# Shaping a minibinder against a DUF86 protein

The target is a DUF86 domain-containing protein from Methylobacterium: MAASRNPLLRLEHIRDEIRALSAATVGVAQADFLESYVLRRTTEHAVLIISEAVRALPIELTSRSPGPPWEDIRGIGNILRHDYYAVDPRVLWNILTTHLPALAPVIDRMIGEIEDQG

The starting design is a 66-residue helical minibinder: PSPAYRRVRRVLGDEATDDQVRQAAEAYERMVASDREDGNSEMANLSPSEFRSVIRAYFRFVLLPQ

Predicted complex (target, then binder):
């Protein structure tokens, strides 16, 4: 019981970040994203939050939900915090438009599974 | 080859070219140096699994074509 609150909170943070970022970028063209300091910094911050939350998830939980590149997701936050060469904006665009949308349904299933166990 | 190069090669194996391994090792060293300049040692003290995650993410998101 004690451990179930912590993983659920982490998963909810991930879900909320993906949804908020998606809402903030709806209809944004790649060219506009690449030229927008605000959207790039917002996306970087959201990805950092997601990476930190995934790092805090029990490995056993992510192991039961294969598909997402969990190891890569855990690692990207360190790159964003520590490399002043910052991830190329085109990579951030691919994360926003491809990787996060693919991650979202997996997060939703994991949340549902924990809530069903409760 | 440098200790960082060898450590990165162990993570990436044959998936990465020598140049990609070198680039990832250099990026790691820059991250350690940046951390140290800020008075932090997080990057220098990564666990083996954390190190692997950073190198894998760099390879996937920075070095591979998107």
């Amino acid at each position: 019981m004690a451990a179930s609150r912590n993983p659920l909170l982490r998963l909810e943070h991930i879900r909320d970040e993906i949804r908020a970022l998606s809402a903030a970028t709806v209809g944004v063209a790649q060219a506009d994203f690449l030229e927008s300091y605000v959207l790039r910094r917002t996306t970087e911050h959201a990805v950092l939050i997601i990476s930190e939350a995934v790092r805090a998830l029990p490995i056993e939980l992510t192991s039961r939900s294969p598909g997402p590149p969990w190891e890569d997701i855990r690692g990207i936050g360190n790159i964003l915090r520590h490399d002043y060469y910052a991830v190329d904006p085109r990579v951030l665009w691919n994360i926003l438009t491809t990787h996060l949308p693919a991650l979202a349904p997996v997060i939703d299933r994991m949340i549902g599974e924990i809530e069903d166990q409760g | 080859p440098s200790p960082a190069y060898r450590r990165v090669r162990r993570v990436l194996g044959d998936e990465a070219t020598d140049d990609q391994v070198r680039q990832a090792a250099e990026a790691y060293e820059r991250m350690v140096a940046s951390d140290r300049e800020d008075g932090n040692s997080e990057m220098a003290n990564l666990s083996p699994s954390e190190f692997r995650s950073v190198i894998r993410a760099y390879f996937r998101f920075v070095l591979l074509p998107q």

All structures and binding outcomes here are computed predictions rather than measurements.

The site is mostly helical. The target offers an acidic edge at Glu71 and Asp72, a nonpolar patch around Gly75, Ile76, Ile79, Val91 and Ile95, and a polar cluster of Asn78, Arg81, His82 and Asp83. Binder helix 4 lies along the acidic edge and the nonpolar patch, while helices 2 and 3 meet the polar cluster.

Each variant is made from the best design so far, called the reference, and compared with it. The starting design is the first reference.

## Helix 4 and the nonpolar patch

The first swap is binder Ala57 to Lys. The alanine rests against target Asp72, Gly75 and Ile76. Here's what the swap does to this binder: it sharply lowers predicted affinity, and the reference stands. The variant cannot be placed reliably on the target, so its contacts are unknown. A methyl group facing a glycine lets two helices approach closely, and lysine probably has no room.

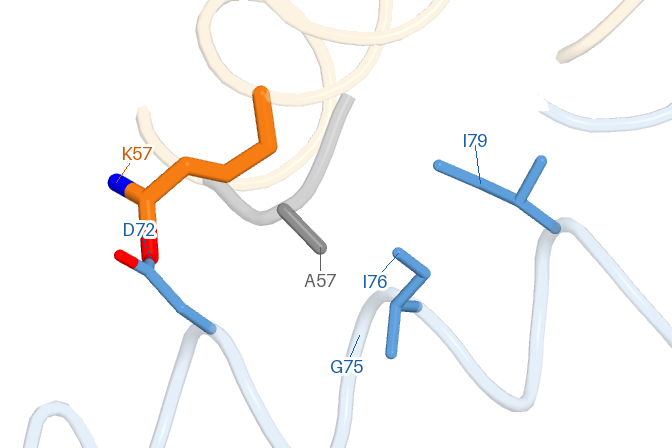
Ala57 to Lys, with the old side chain gray, the new one orange, and target Asp72, Gly75, Ile76 and Ile79 blue. In every panel, a dashed line is a polar contact in that particular model; the text counts only contacts that most of the models share.

Next is binder Phe61 to Val. The phenylalanine touches target Asp72, Ile76, Val91 and Ile95. By the model's reckoning, this variant is a weaker binder than the reference, so Phe61 stays. No dependable bound arrangement emerges, but valine likely cannot cover the surface that a broad aromatic ring spans.

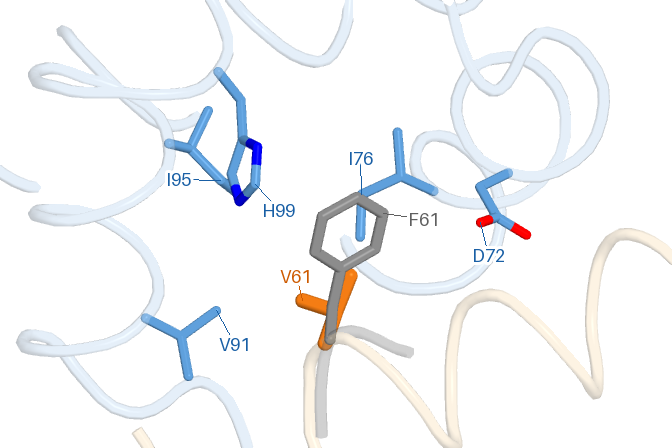
Phe61 to Val, beside target Asp72, Ile76, Val91, Ile95 and His99.

## The polar cluster and the acidic edge

Binder Asp35 and Glu42 both hydrogen-bond to target His82, and Glu42 also forms salt bridges with target Arg55 and Arg81. Binder Met43 lies against target Asn78 and His82, and binder Val54 against Asn78. The binder is altered by Asp35 to Asn, Glu42 to Gln, Met43 to His and Val54 to Ser. Its predicted grip is thereby loosened, and none of the swaps is kept. The variant's placement is uncertain. Neutralizing two acids and replacing two nonpolar side chains could both be costly, but their effects cannot be separated.

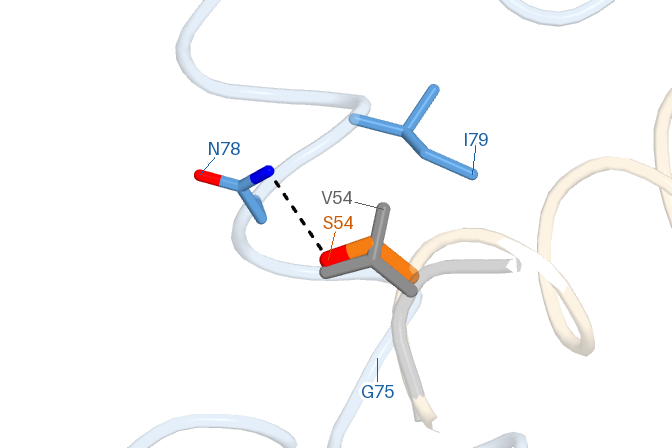
Val54 to Ser, beside target Gly75, Asn78 and Ile79.

Now take binder Arg52 to Tyr. The arginine leans on target Glu71 and forms a salt bridge with it. My guess, going by the prediction, is that the swap leaves binding about unchanged, and the reference keeps arginine. Tyrosine still touches Glu71, while binder Ser53 trades its packing against that residue for a hydrogen bond. The salt bridge seems dispensable, perhaps because the new bond compensates.

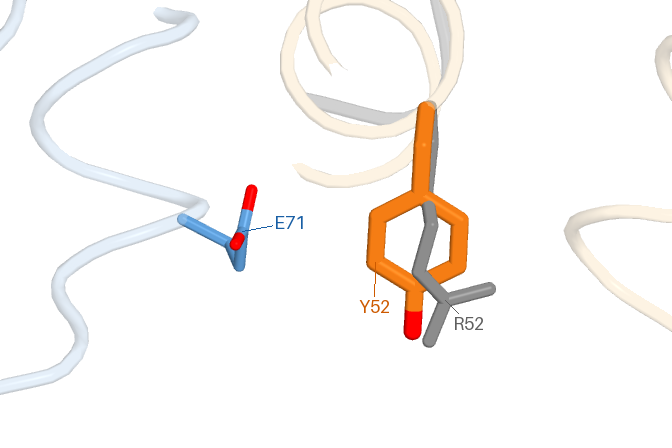
Arg52 to Tyr, beside target Glu71.

The next variant combines binder Arg30 to Lys, Glu42 to Pro, Val54 to Tyr and Arg56 to Glu. In the reference, Arg30 pairs with target Asp83, Glu42 engages target Arg55, Arg81 and His82, Val54 meets target Asn78, and Arg56 meets target Glu71. The combination is likely a large setback for predicted binding, and it is dropped. There is no trustworthy complex to inspect. Proline may disturb helix 3, tyrosine may crowd the interface, and glutamate may be repelled by the acidic edge.

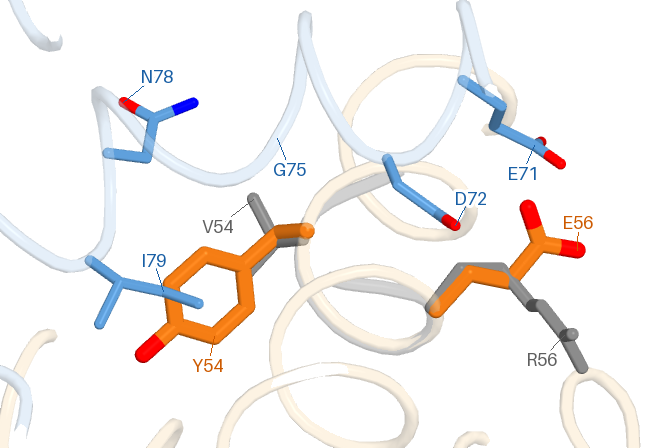
Val54 to Tyr and Arg56 to Glu, overlaid on the earlier design's pose beside target Glu71, Asp72, Gly75, Asn78 and Ile79.

Another set is binder Ala4 to Leu, Arg22 to Ala, Met31 to Leu and Asp38 to Gly. Only Met31 has steady contacts, nestling among target Ile79, His82 and Asp83. Here's what the set does: it lowers predicted affinity, so the reference holds. How the variant docks is unresolved. Branched leucine may fit less well than flexible methionine, or glycine may destabilize helix 2 without touching the target at all.

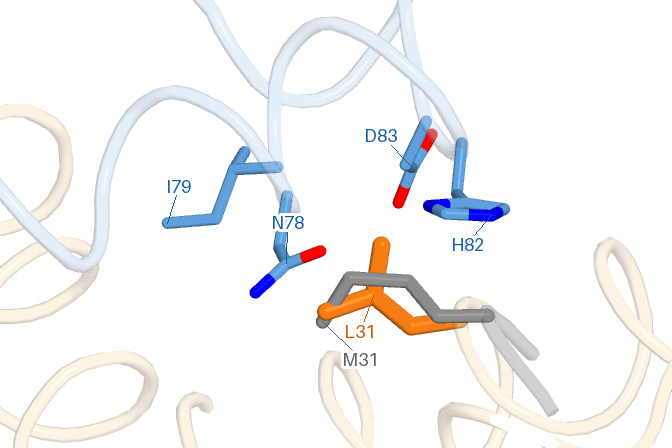
Met31 to Leu, beside target Asn78, Ile79, His82 and Asp83.

Binder Arg56 to Tyr is tried alone. The arginine lies against target Glu71. As the model reckons it, this variant binds more weakly than the reference, and Arg56 stays. Its position on the target is too uncertain to read contacts from. A flexible, positive side chain plausibly suits this acidic neighborhood better than a neutral ring.

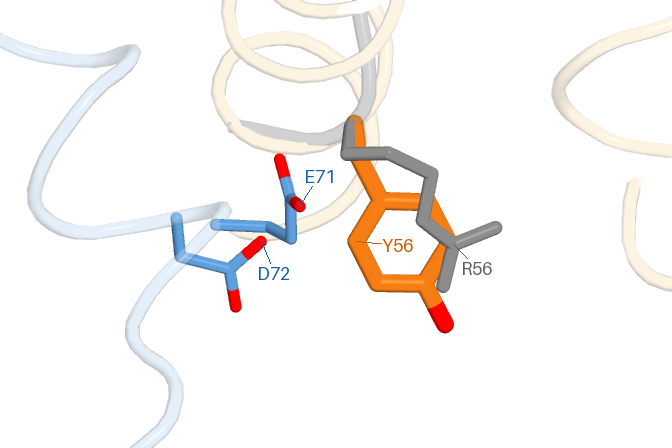
Arg56 to Tyr, beside target Glu71 and Asp72.

Binder Ala27 grazes target Asp83, and binder Gln66 touches target Val91 and hydrogen-bonds to target Asn94. Binder Met31 and Glu42 hold their contacts around target His82. The binder is altered by Ala27 to Asn, Met31 to Gln, Glu42 to Tyr and Gln66 to Asn. Its modelled grip is greatly loosened, and the set is discarded. No clear binding mode appears. Losing methionine's nonpolar surface and glutamate's charge are both reasonable suspects, though neither is isolated.

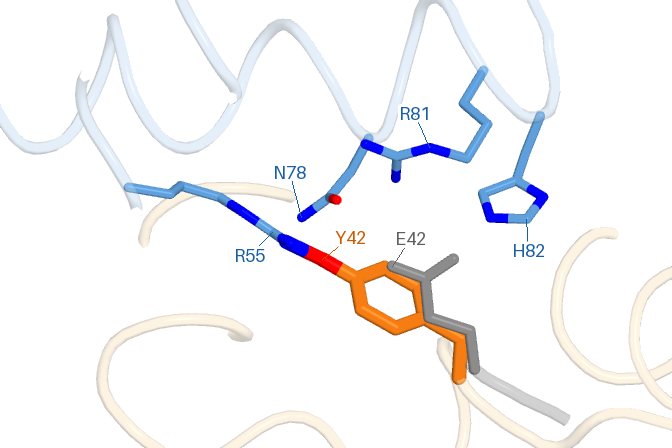
Glu42 to Tyr, beside target Arg55, Asn78, Arg81 and His82.

## Around target His82

In binder helix 2, the swap is Ser34 to His. The serine only brushes target His82. My reading of the prediction is that this strengthens binding, and the variant becomes the reference. His34 hydrogen-bonds to the backbone of target His82 and rests against target Tyr84. Elsewhere, binder Arg56 gains a salt bridge with target Asp72, and binder Phe61 loses touch with target Val91. The larger ring probably helps by reaching surface that serine cannot.

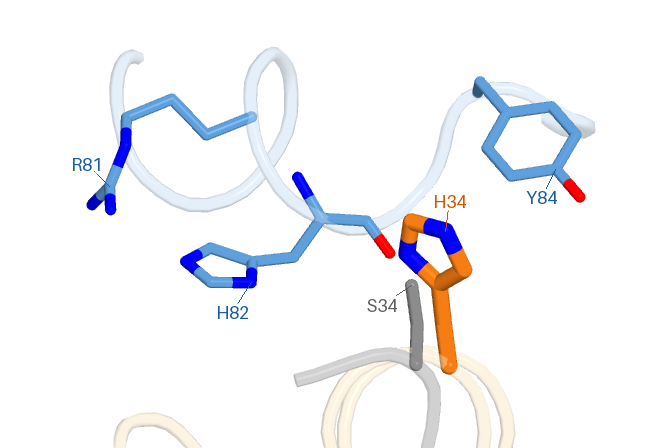
Ser34 to His, beside target Arg81, His82 and Tyr84.

Binder Glu42 to Asp shortens a side chain by one carbon. In this reference, the glutamate lies against target His82 and hydrogen-bonds to it. The swap is likely a setback for computed binding, so Glu42 stays. Aspartate scarcely reaches His82. Since the charge is unchanged, length appears to matter here.

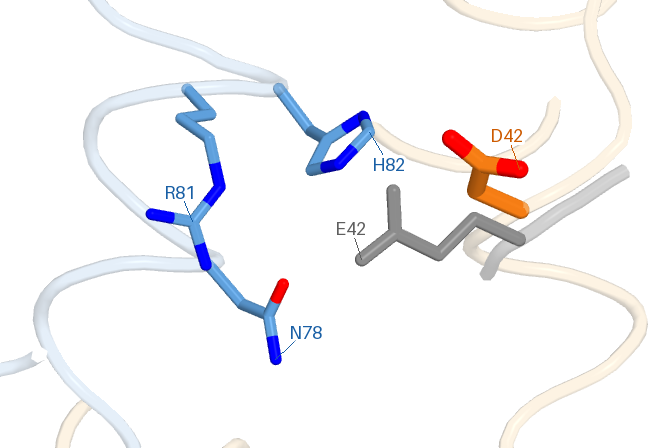
Glu42 to Asp, beside target Asn78, Arg81 and His82.

## Helix 4 and the loop before it

The next variant carries binder Asp35 to Asn, Ser53 to Asn, Arg60 to Leu and Phe61 to Met. Asp35 hydrogen-bonds to target His82, and Ser53 touches target Glu71. Arg60 meets target Pro69 and pairs with target Asp72, while Phe61 now contacts target Asp72, Ile76, Ile95 and His99. Here's what these swaps do: they lower predicted affinity steeply, and none is carried forward. The complex is not reliably defined. Giving up a salt bridge and an aromatic ring together may be responsible, but either asparagine could contribute.

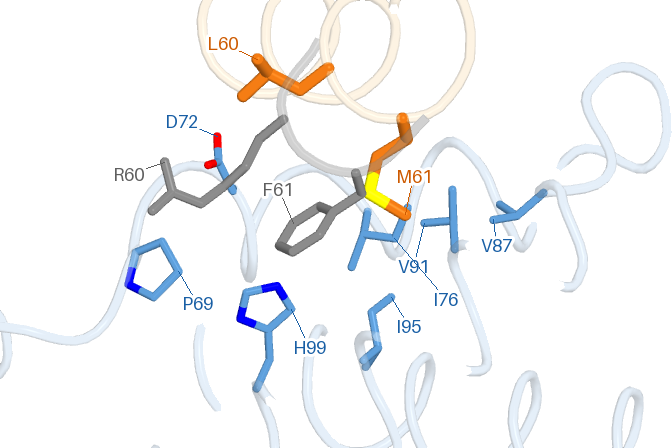
Phe61 to Met and Arg60 to Leu, beside target Pro69, Asp72, Ile76, Val87, Val91, Ile95 and His99.

Near the end of helix 4 comes binder Val62 to Phe. The valine makes only glancing contact with target Val91. By the model's reckoning, this variant is a far stronger binder than the reference, and it takes over that role. Phe62 settles against target Ile76, Ile79, Val87 and Val91. The ring likely buries hydrophobic surface that valine leaves uncovered.

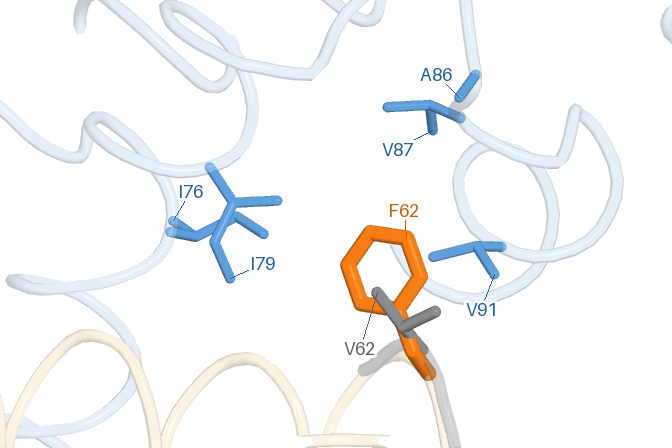
Val62 to Phe, beside target Ile76, Ile79, Ala86, Val87 and Val91.

Binder Leu46, in the loop before helix 4, just skims target Asn78. The binder is altered by Leu46 to Glu. Its predicted hold is thereby loosened, and leucine stays. Glu46 gains a hydrogen bond to Asn78, while binder Asp35 loses its packing against target His82. The new bond may not repay that loss, or the cost of drawing a charged group out of water.

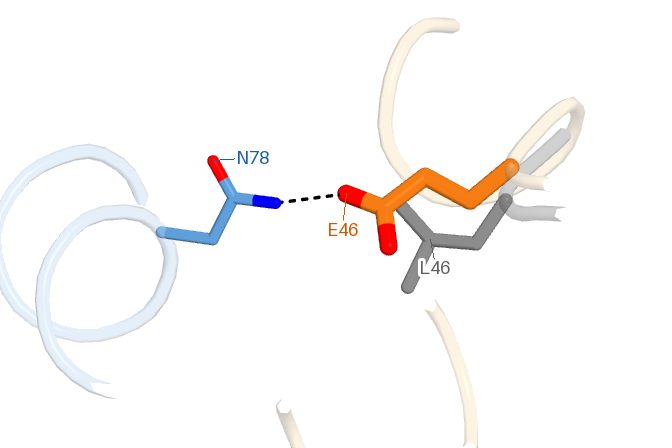
Leu46 to Glu, beside target Asn78.

Now consider binder Phe61 to Ile. The ring lies against target Asp72, Ile76, Ile95 and His99. My expectation from the model is that the swap weakens binding greatly, so Phe61 is retained. Isoleucine touches only Ile76. Binder Ala57 loses contact with target Ile76, binder Arg60 loses target Pro69, and binder Arg56 moves its salt bridge from target Asp72 to Glu71. Together with the valine variant, this suggests that being nonpolar is not enough: the ring's reach and shape seem to seat this stretch of helix.

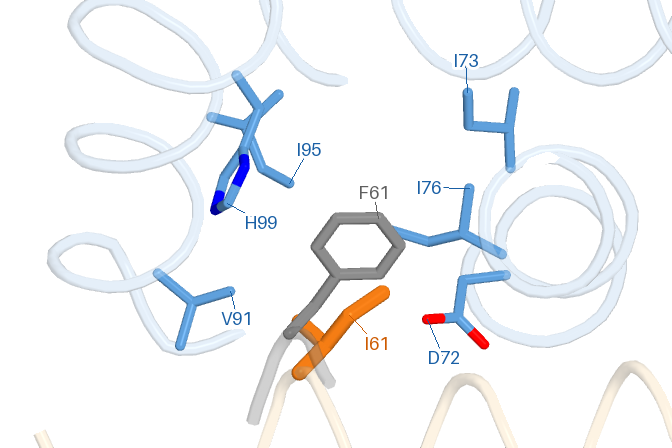
Phe61 to Ile, beside target Asp72, Ile73, Ile76, Val91, Ile95 and His99.

## The rim and the nonpolar contacts

Four binder swaps come together: Arg22 to Glu, Asp38 to Leu, Met43 to Ile and Ser49 to Glu. Arg22 and Asp38 have no lasting contact with the target, Met43 lies against target Asn78 and His82, and Ser49 lightly touches target Glu71. The set is likely an improvement in predicted binding, and all four enter the reference. Ile43 keeps methionine's partners, the other three make no steady contact, and binder His34 loses its hydrogen bond to the target backbone. These contacts do not explain the gain, and no single swap can be credited.

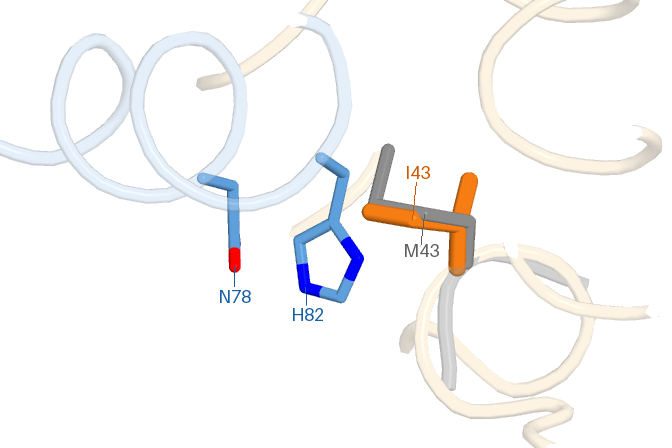
Met43 to Ile, beside target Asn78 and His82.

Binder Phe62 to Val puts the starting residue into this new background. The phenylalanine contacts target Ile76, Ile79, Val87 and Val91. Here's what the swap does: it lowers predicted affinity, and Phe62 stays. Valine is left with only a faint touch on Val91. The comparison now points the same way in two backgrounds, supporting the inference that covering this patch matters.

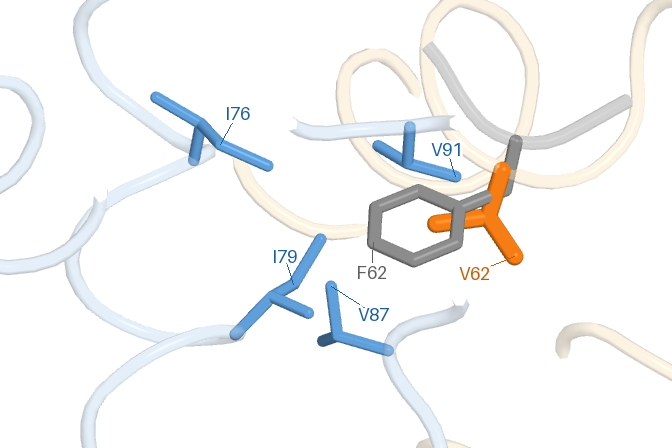
Phe62 to Val, beside target Ile76, Ile79, Val87 and Val91.

## The whole interface

The best design overall carries Arg22 to Glu, Ser34 to His, Asp38 to Leu, Met43 to Ile, Ser49 to Glu and Val62 to Phe. It is predicted to bind far better than the starting design, with a confidently modelled interface.

Its sequence is: PSPAYRRVRRVLGDEATDDQVEQAAEAYERMVAHDRELGNSEIANLSPEEFRSVIRAYFRFFLLPQ

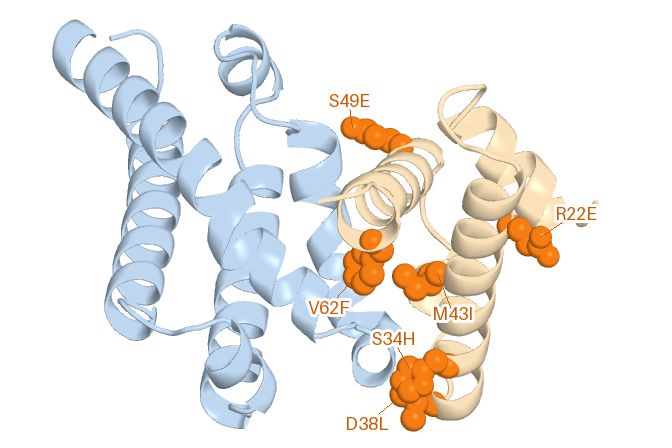
The final complex, with the target pale blue, the binder pale orange, and side chains that differ from the start as orange spheres.

On the target's nonpolar patch, the predictions favor a small residue at binder position 57 and aromatic rings at 61 and 62, each supported by single swaps. Along the acidic edge they favor keeping binder Arg56, whereas position 52 tolerates tyrosine. Binder Arg60 also pairs with target Asp72, though it is never tested alone.

Around target His82, they favor the full reach of glutamate at binder position 42 and a histidine at 34, lying against target Tyr84. The best design also has nonpolar residues at 31, 43 and 54, Arg30 paired with target Asp83, and Asp35 bonded to target His82, but the evidence for these comes only from contacts and grouped swaps.

The predictions argue against a long, charged side chain at binder position 57, smaller branched residues at 61 or 62, a shortened acid at 42, tyrosine at 56, and glutamate at 46, even though that glutamate adds a hydrogen bond.